# An antibody Fv against Caenorhabditis elegans thymidylate kinase

The surface that this antibody covers on thymidylate kinase (dtmk-1) consists of a charged loop, the strand that follows it, part of an adjacent strand and the face of a helix. All structures and effects here are computational: a prediction, not an assay, decides each outcome.

Target sequence: MATDQKRGLLIVFEGLDRSGKSTQAKRLVESINKKSTESGDASSSPSAVLQAFPDRSSSIGKLIDQYLRKEIDMDEHALHLLFSADRFSKNQMIRDNIAKGIDVICDRYCYSGVAYSLAKGLPEQWVRSSDVGLPKPDAVLFFDVSPEVAAQRGGFGEERLETATIQQKVAAVMPTLRDDAYWKTVNADGDLDSVEKNVFRIYENLDREKPFESLEKI

Starting design: VH: QITLKESGPTLVKPTQTLTLTCTVSGFSLSSYGVHWIRQPPGKALEWLGVIYSGGSTDYNAAFMSRLTITKDNSKNQVVLTMNNMDPVDTATYYCARKGYYGWGSYFDYWGQGTLVTVSS VL: DIQMTQSPSSLSASVGDRVTITCKASQDIYDYVAWYQQKPGKAPKLLIYDASRLETGVPDRFSGSGYGTDFTFTISSLQPEDIATYFCQQYDNYPLTFGQGTKLEIK

Modelled complex:
């Protein structure tokens, strides 16, 4: 039993495609682990881990990946539930890492699932219910990028959910999920290095005086 | 145009309950939390508490036993209720909105403030 | 509670002067400091957040600096419309706390 050990933090990165959030999630995990090594920590365990959703390497995630790459079609309710199932398949791993004092940085979470399904016109109460019971994040970093900056970045429109029409609807819905008790908005229009500095500053300010038993549920 | 406006009584007797309403415009209470701050005459501003966009609250420990903040998103109203008023509670009361970016609660828009005098 | 000690309490200066106001925090608050302007009878106005970031629409003669416990607010060339009370605020921990203010007058 670690008597003075603080639990890890669950930190979620959300934002539109081409917001730079996935790059920033990777950079944050690398920065946290680099600082841990520089402090002379003898442990071989990481101080932070990255968890992307959907997890395209899992059984559930491979099916989602086929849908996203336009290889199969799927009922929108079934798809919504598969995204939610993918998150729950990692629920215990997230909780175990947090209990060990390891930060979990999620690249997307239930807020993406809700926003995309609402953008498709699925009923709100039904859409929100499937993720009830997942651990509530300690912080959501929402990457706010202007349409002009997002359009200048490559790779847009290659997958099923990357059309301008869907992204516009998601952009309208995502702010309605915001709760400024734990959502932190990141101005993502700057270059990657300036955004990274801001992300790390937000991370440093997060409160770590929380016992494991205080991790709430969605 | 973003605005916040405090309304309510300007004179309250000791032991009475103060109720102030902050009416907001130009932004949604479902997207932004609203804070209450007061300034006693000639003294520094004092933070009272917040209601977040999701409806949870945080209060300054010095006031939490007699302070309640509630809201109605559809009416664009945030309500401060403060029990057992005392002459030392005489102050100008403000509501303010947390800024959009970054960590922490700095305030990008403030109401005009309303002076509440507590005397017999 | 984090105490914010602001100085000076009042200041008189001429148009065109460089004006400096300081805040000292009772503990390390990183760069979580905001600066406000409040003109008589008016609502406070945010000028600077995160110690040095200028709020949109604020003239660039206003600036801020500092990290840790010592923070500085500067008006590079004082203008007649800058008559106001200026105050700092920390937002590192609850309760949020404010400096007592600096009343700026132009002579």
């Amino acid at each position: 039993m670690a008597t003075d050990q603080k639990r890890g933090l669950l930190i979620v990165f959300e934002g539109l495609d081409r917001s730079g959030k996935s790059t920033q999630a990777k950079r944050l995990v690398e920065s946290i682990n680099k600082k841990s090594t520089e402090s002379g920590d003898a442990s071989s365990s990481p101080s932070a881990v990255l968890q992307a959703f959907p997890d395209r390497s899992s059984s559930i995630g491979k099916l989602i990946d086929q849908y996203l790459r336009k290889e199969i079609d799927m009922d929108e309710h079934a798809l919504h539930l598969l995204f939610s199932a993918d998150r729950f398949s990692k629920n215990q791993m997230i909780r175990d890492n947090i209990a060990k004092g390891i930060d979990v940085i999620c690249d997307r979470y239930c807020y993406s699932g809700v926003a995309y399904s609402l953008a498709k016109g699925l009923p709100e109460q039904w859409v929100r219910s499937s993720d009830v019971g997942l651990p509530k994040p300690d912080a959501v970093l929402f990457f706010d990028v202007s349409p002009e900056v997002a359009a200048q970045r490559g790779g847009f429109g290659e997958e099923r959910l990357e059309t301008a029409t869907i992204q516009q609807k998601v952009a309208a819905v995502m702010p309605t999920l915001r709760d400024d008790a734990y959502w932190k908005t990141v101005n993502a229009d700057g270059d990657l290095d300036s955004v990274e500095k801001n992300v790390f500053r937000i991370y440093e300010n997060l409160d770590r005086e929380k016992p494991f038993e205080s991790l709430e549920k969605i | 145009q973003i605005t916040l406006k405090e309304s309510g009584p300007t004179l309250v007797k000791p032991t009475q309950t103060l109720t102030l309403t902050c009416t907001v415009s130009g932004f949604s209470l479902s997207s932004y939390g609203v804070h209450w701050i007061r300034q006693p005459p000639g003294k520094a501003l004092e933070w009272l508490g917040v209601i977040y966009s999701g409806g949870s609250t945080d209060y300054n420990a010095a006031f939490m036993s007699r302070l309640t903040i509630t809201k109605d998103n559809s009416k664009n109203q945030v309500v401060l209720t403060m029990n057992n008023m005392d002459p030392v509670d005489t102050a100008t009361y403000y509501c303010a909105r947390k800024g959009y970016y970054g960590w922490g609660s700095y305030f990008d828009y403030w109401g005009q403030g309303t002076l509440v005098t507590v005397s017999s | 509670d984090i105490q914010m000690t602001q100085s000076p309490s009042s200041l008189s200066a001429s148009v065109g002067d460089r004006v400096t106001i300081t805040c000292k925090a009772s503990q390390d608050i990183y760069d979580y400091v905001a600066w406000y302007q409040q003109k008589p009878g008016k609502a406070p106005k945010l000028l600077i957040y995160d110690a040095s970031r200028l709020e949109t629409g604020v003239p660039d003669r206003f600036s801020g600096s500092g990290y840790g416990t010592d923070f500085t607010f500067t008006i590079s060339s004082l203008q007649p419309e800058d008559i106001a009370t200026y105050f700092c605020q920390q937002y590192d921990n609850y309760p949020l706390t404010f400096g007592q203010g600096t009343k700026l007058e132009i002579k």

Numbering is sequential along each chain. Binder residues are marked VH or VL, and unmarked residues belong to the target. At the start, CDR-H1 and CDR-H2 hydrogen-bond to the loop at Arg178, Asp179 and Asp180. CDR-H3 lies along the strand from Lys184 to Asn187, and CDR-L1 meets the helix at Arg201 and Asn205.

1. VH S31W puts a large indole in place of a CDR-H1 serine whose backbone hydrogen-bonds to Arg178. The predicted verdict is greatly reduced binding, and the starting sequence remains the working design. The variant cannot be placed reliably on the target, so its contacts are unknown. Tryptophan may be too bulky for a position so close to the loop.

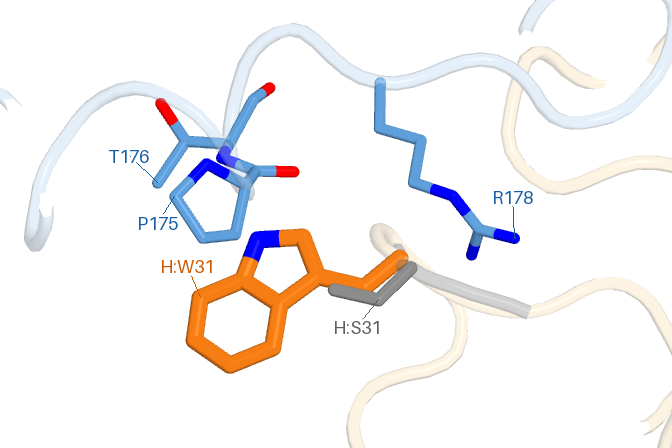
VH S31W beside Pro175, Thr176 and Arg178, with the old side chain gray, the new one orange and target residues blue. Dashes in these pictures mark polar contacts in a single prediction; the text follows the consensus of the predictions, so the two can differ.

2. VL R53Y replaces a CDR-L2 arginine that only grazes Asn198. Once it is introduced, the antibody is predicted to become a tighter binder, and the swap enters the working design. The tyrosine makes no lasting contact. The gain may come from removing a positive charge near Arg201, or from the ring supporting nearby binder loops.

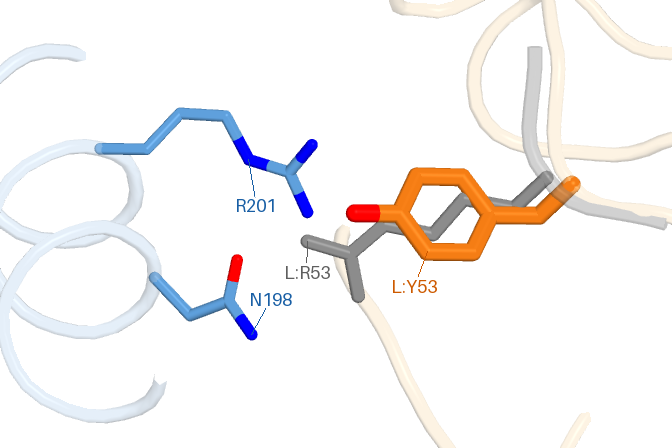
VL R53Y with Asn198 and Arg201 of the target.

3. VH Y106P in CDR-H3 and VL Y53N replace two tyrosines, neither in regular contact with the target. With these swaps, the modelled hold loosens sharply, and both are discarded. No dependable pose emerges. Proline restricts the backbone and could distort CDR-H3, although its effect cannot be separated from that of the asparagine.

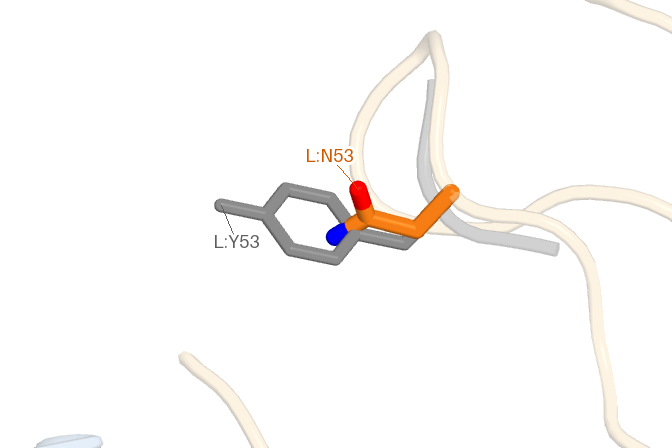
VL Y53N, with the earlier binder superimposed on the new pose and no target residue near enough to draw.

4. VL Y30W in CDR-L1 is paired with VL Y53N, and again neither tyrosine has a steady partner on the target. The variant is expected to bind less avidly than the working design and is set aside. The tryptophan rests against Glu204, while the asparagine stays free of the target. An added contact thus need not bring a net gain, and either swap could cause the loss.

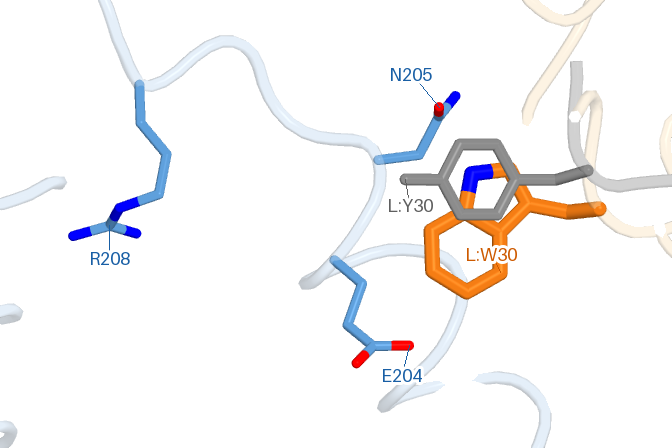
VL Y30W with Glu204, Asn205 and Arg208 of the target.

5. VH G102L changes a CDR-H3 glycine that lightly touches Thr185, and VL Y53N again removes a ring with no persistent contact. The computed grip loosens greatly, and neither swap is kept. The complex has no trustworthy pose. Since this glycine pairs backbone to backbone with Thr185 in the starting design, leucine plausibly obstructs the approach to the strand, though the VL swap may contribute.

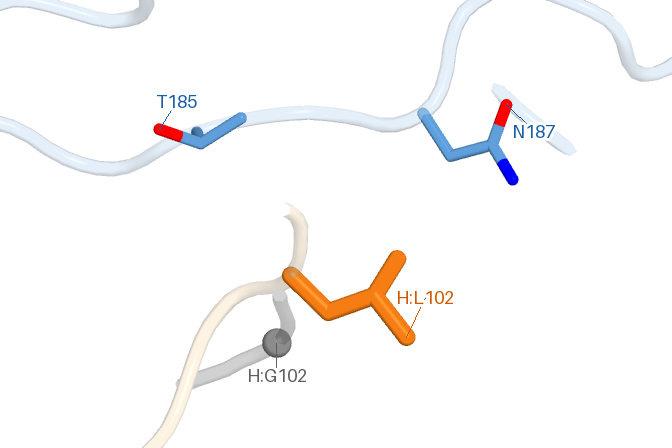
VH G102L with Thr185 and Asn187 of the target.

6. VH H35N in CDR-H1 and VL S52D in CDR-L2 alter residues that do not engage the target. The predicted verdict is greatly improved binding, and both join the working design. Neither new residue engages it either, so contacts do not explain the gain. Better seating of the binder loops or a more suitable overall charge is possible.

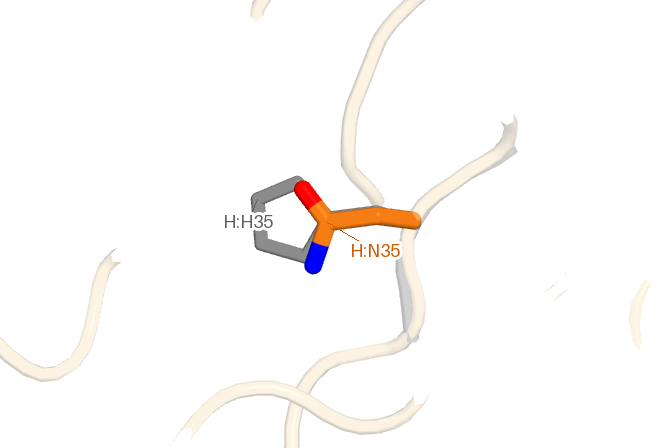
VH H35N, with no target residue near enough to draw.

7. VH S105D in CDR-H3 and VL L96W in CDR-L3 also change positions without stable target contacts. Once they are introduced, the antibody is predicted to bind neither more tightly nor more weakly, and the working design stands. The new side chains find no target partner. Elsewhere, VL Tyr30 and VL Asp92 engage Arg208, while VH Tyr101 loses a hydrogen bond to Asp144, changes that may offset each other.

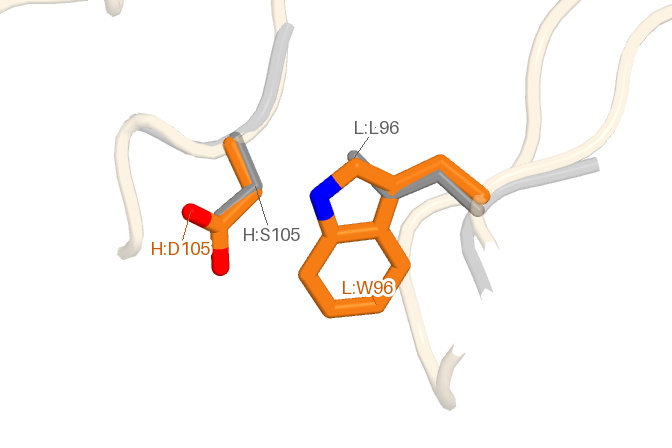
VH S105D and VL L96W, with no target residue within drawing range.

8. VH S105D alone replaces the same noncontacting serine. The modelled hold is essentially unchanged, and the swap is dropped. The aspartate does not engage the target, which may be why its charge is tolerated. VH Ser31 gains a hydrogen bond to the Pro175 backbone, while some contacts with Asp144 and Arg201 lapse.

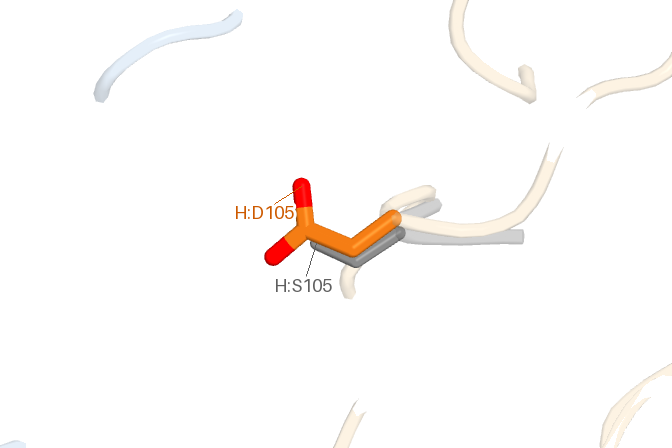
VH S105D, with no target residue close enough to show.

9. VL Y53N, D92N and L96W replace a tyrosine that brushes Asn198, a CDR-L3 aspartate that brushes Asn205 and a leucine with no steady contact. The variant is expected to bind far less avidly than the working design and is discarded. VL Asn92 still brushes Asn205, and the other new residues make no lasting contact. VH Ser53 loses a hydrogen bond to Asp180, and VL Asp31 no longer packs against Arg201, suggesting a disturbance across both chains.

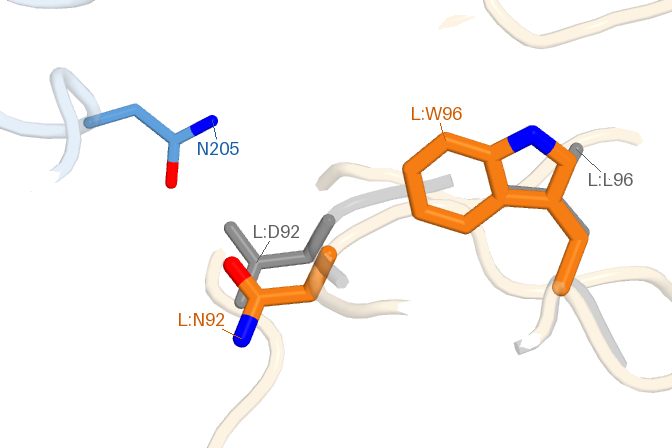
VL D92N and L96W with Asn205 of the target.

10. VL D52S restores the original serine, and VL Y91H changes a CDR-L3 tyrosine; neither outgoing residue has a regular target partner. The computed grip neither tightens nor loosens, and the pair is not adopted. The replacements also lack partners, and hydrogen bonds to Asp144, Asp180 and Arg201 lapse elsewhere. VL Asp52 seems dispensable here, unless the histidine compensates for its removal.

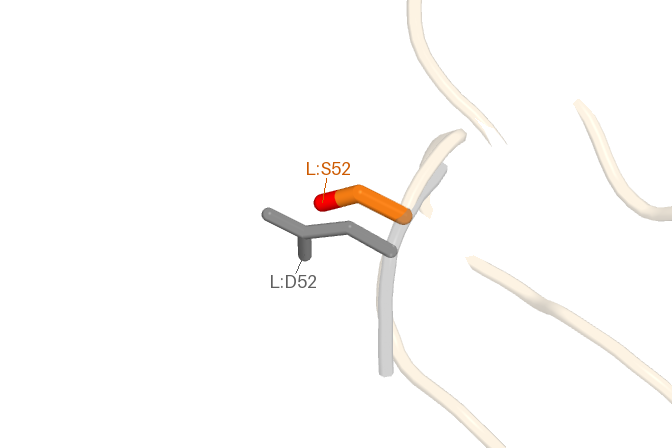
VL D52S, with no target residue near enough to draw.

11. VH S31D changes the serine whose backbone bonds to Arg178, alongside VL D92N at the edge of Asn205 and VL L96W away from the target. The predicted verdict is roughly unchanged binding, so the working design stays. VH Asp31 keeps the backbone bond, VL Asn92 hydrogen-bonds to Asn205, and CDR-L1 trades some contacts on the helix. Step 9 shares these VL swaps, which casts suspicion on VL Y53N there, although VH S31D could be masking a cost here.

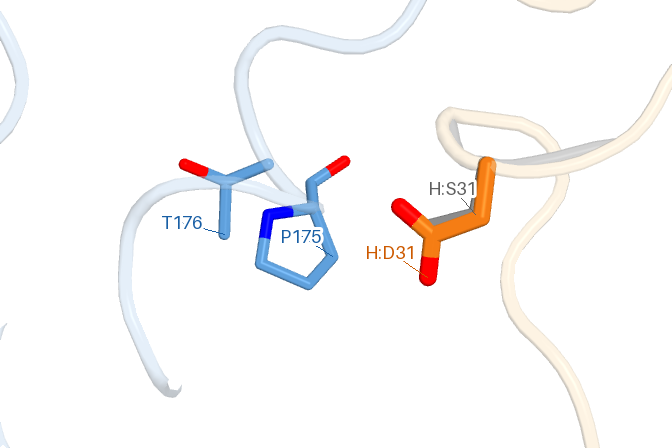
VH S31D with Pro175 and Thr176 of the target.

12. VH S31T adds a methyl group to the serine bonded to Arg178, and VL L96W enlarges the noncontacting leucine. With both introduced, the antibody is predicted to become a slightly tighter binder, and both are carried forward. Threonine preserves the backbone bond, and tryptophan has no steady target contact. Subtle changes in packing within the binder may account for the small gain, which cannot be assigned to either swap.

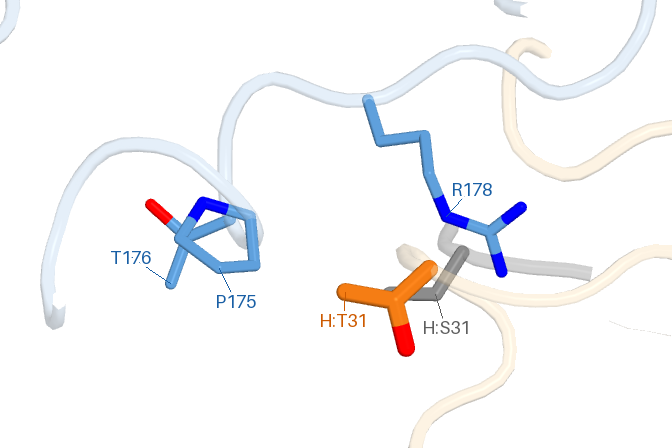
VH S31T with Pro175, Thr176 and Arg178 of the target.

13. VH S30E replaces a CDR-H1 serine that skims Arg178. The modelled hold loosens, and serine is retained. Despite its complementary charge, glutamate forms no salt bridge and still only skims the arginine. The CDR-H3 backbone gains hydrogen bonds to Arg178, but VH Tyr101 loses its packing against Val186, as does VH Trp103 against Lys184 and Leu206. That aromatic packing is probably worth more than the new bonds.

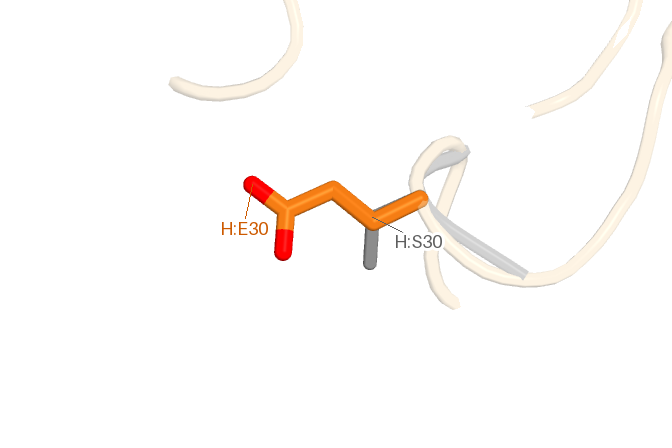
VH S30E, with no target residue within drawing range.

14. VL D52S and Y91H return on the updated working design, where both positions still lack steady contacts. The variant is expected to bind less avidly, and the swaps are left out. Neither new residue engages the target, and packing against Arg201 passes from VL Asp31 to VL Tyr32. The contrast with step 10 suggests a dependence on context, perhaps on VL Trp96 now sharing CDR-L3 with the histidine.

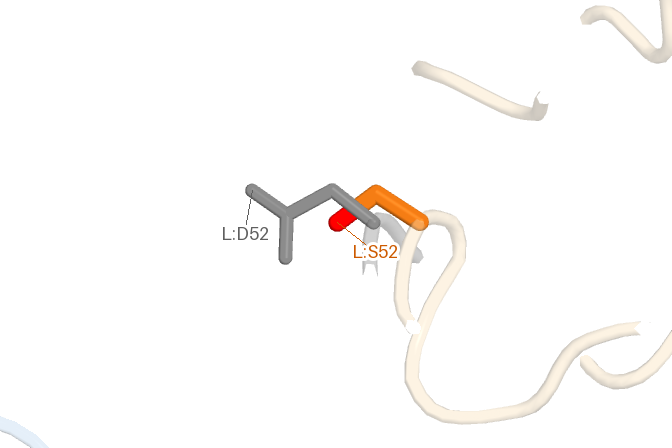
VL D52S, with no target residue close enough to show.

The best design is that of step 12, which is predicted to bind far better than the start. It carries VH S31T and H35N with VL S52D, R53Y and L96W.

Final design: VH: QITLKESGPTLVKPTQTLTLTCTVSGFSLSTYGVNWIRQPPGKALEWLGVIYSGGSTDYNAAFMSRLTITKDNSKNQVVLTMNNMDPVDTATYYCARKGYYGWGSYFDYWGQGTLVTVSS VL: DIQMTQSPSSLSASVGDRVTITCKASQDIYDYVAWYQQKPGKAPKLLIYDADYLETGVPDRFSGSGYGTDFTFTISSLQPEDIATYFCQQYDNYPWTFGQGTKLEIK

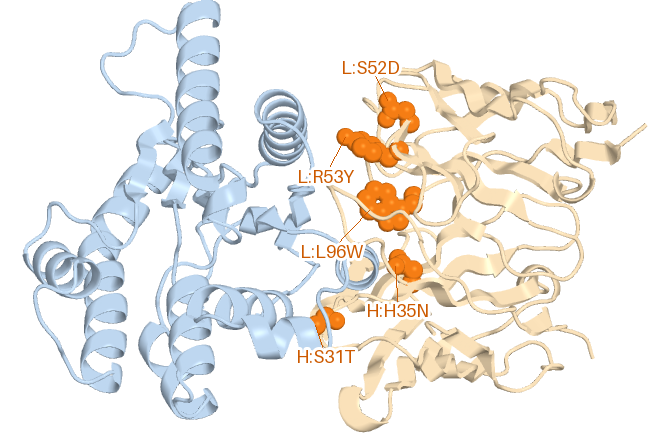
The final complex, with the target pale blue, the binder pale orange and the side chains that differ from the start as orange spheres.

The predictions favor preserving three areas of contact. At the charged loop, the small residues VH Thr31, VH Gly33, VH Ser53 and VH Gly54 supply hydrogen bonds, largely through their backbones, while VH Tyr52 and VH Lys98 lie against Asp180. Along the strand, VH Tyr100, VH Tyr101 and VH Trp103 provide aromatic packing, and VH Gly102 pairs with the Thr185 backbone. On the helix, acidic VL Asp31 forms a salt bridge with Arg201, while VL Tyr32 and VL Asp92 meet Asn205.

The clearest predicted gains lie outside these contacts, with tyrosine at VL 53 and the combination of VH Asn35 and VL Asp52. The predictions favor a small polar side chain over tryptophan at VH 31, and serine over glutamate at VH 30. They also argue against leucine at VH 102, proline at VH 106, tryptophan at VL 30 and asparagine at VL 53, though each of these appears only in combination with other swaps.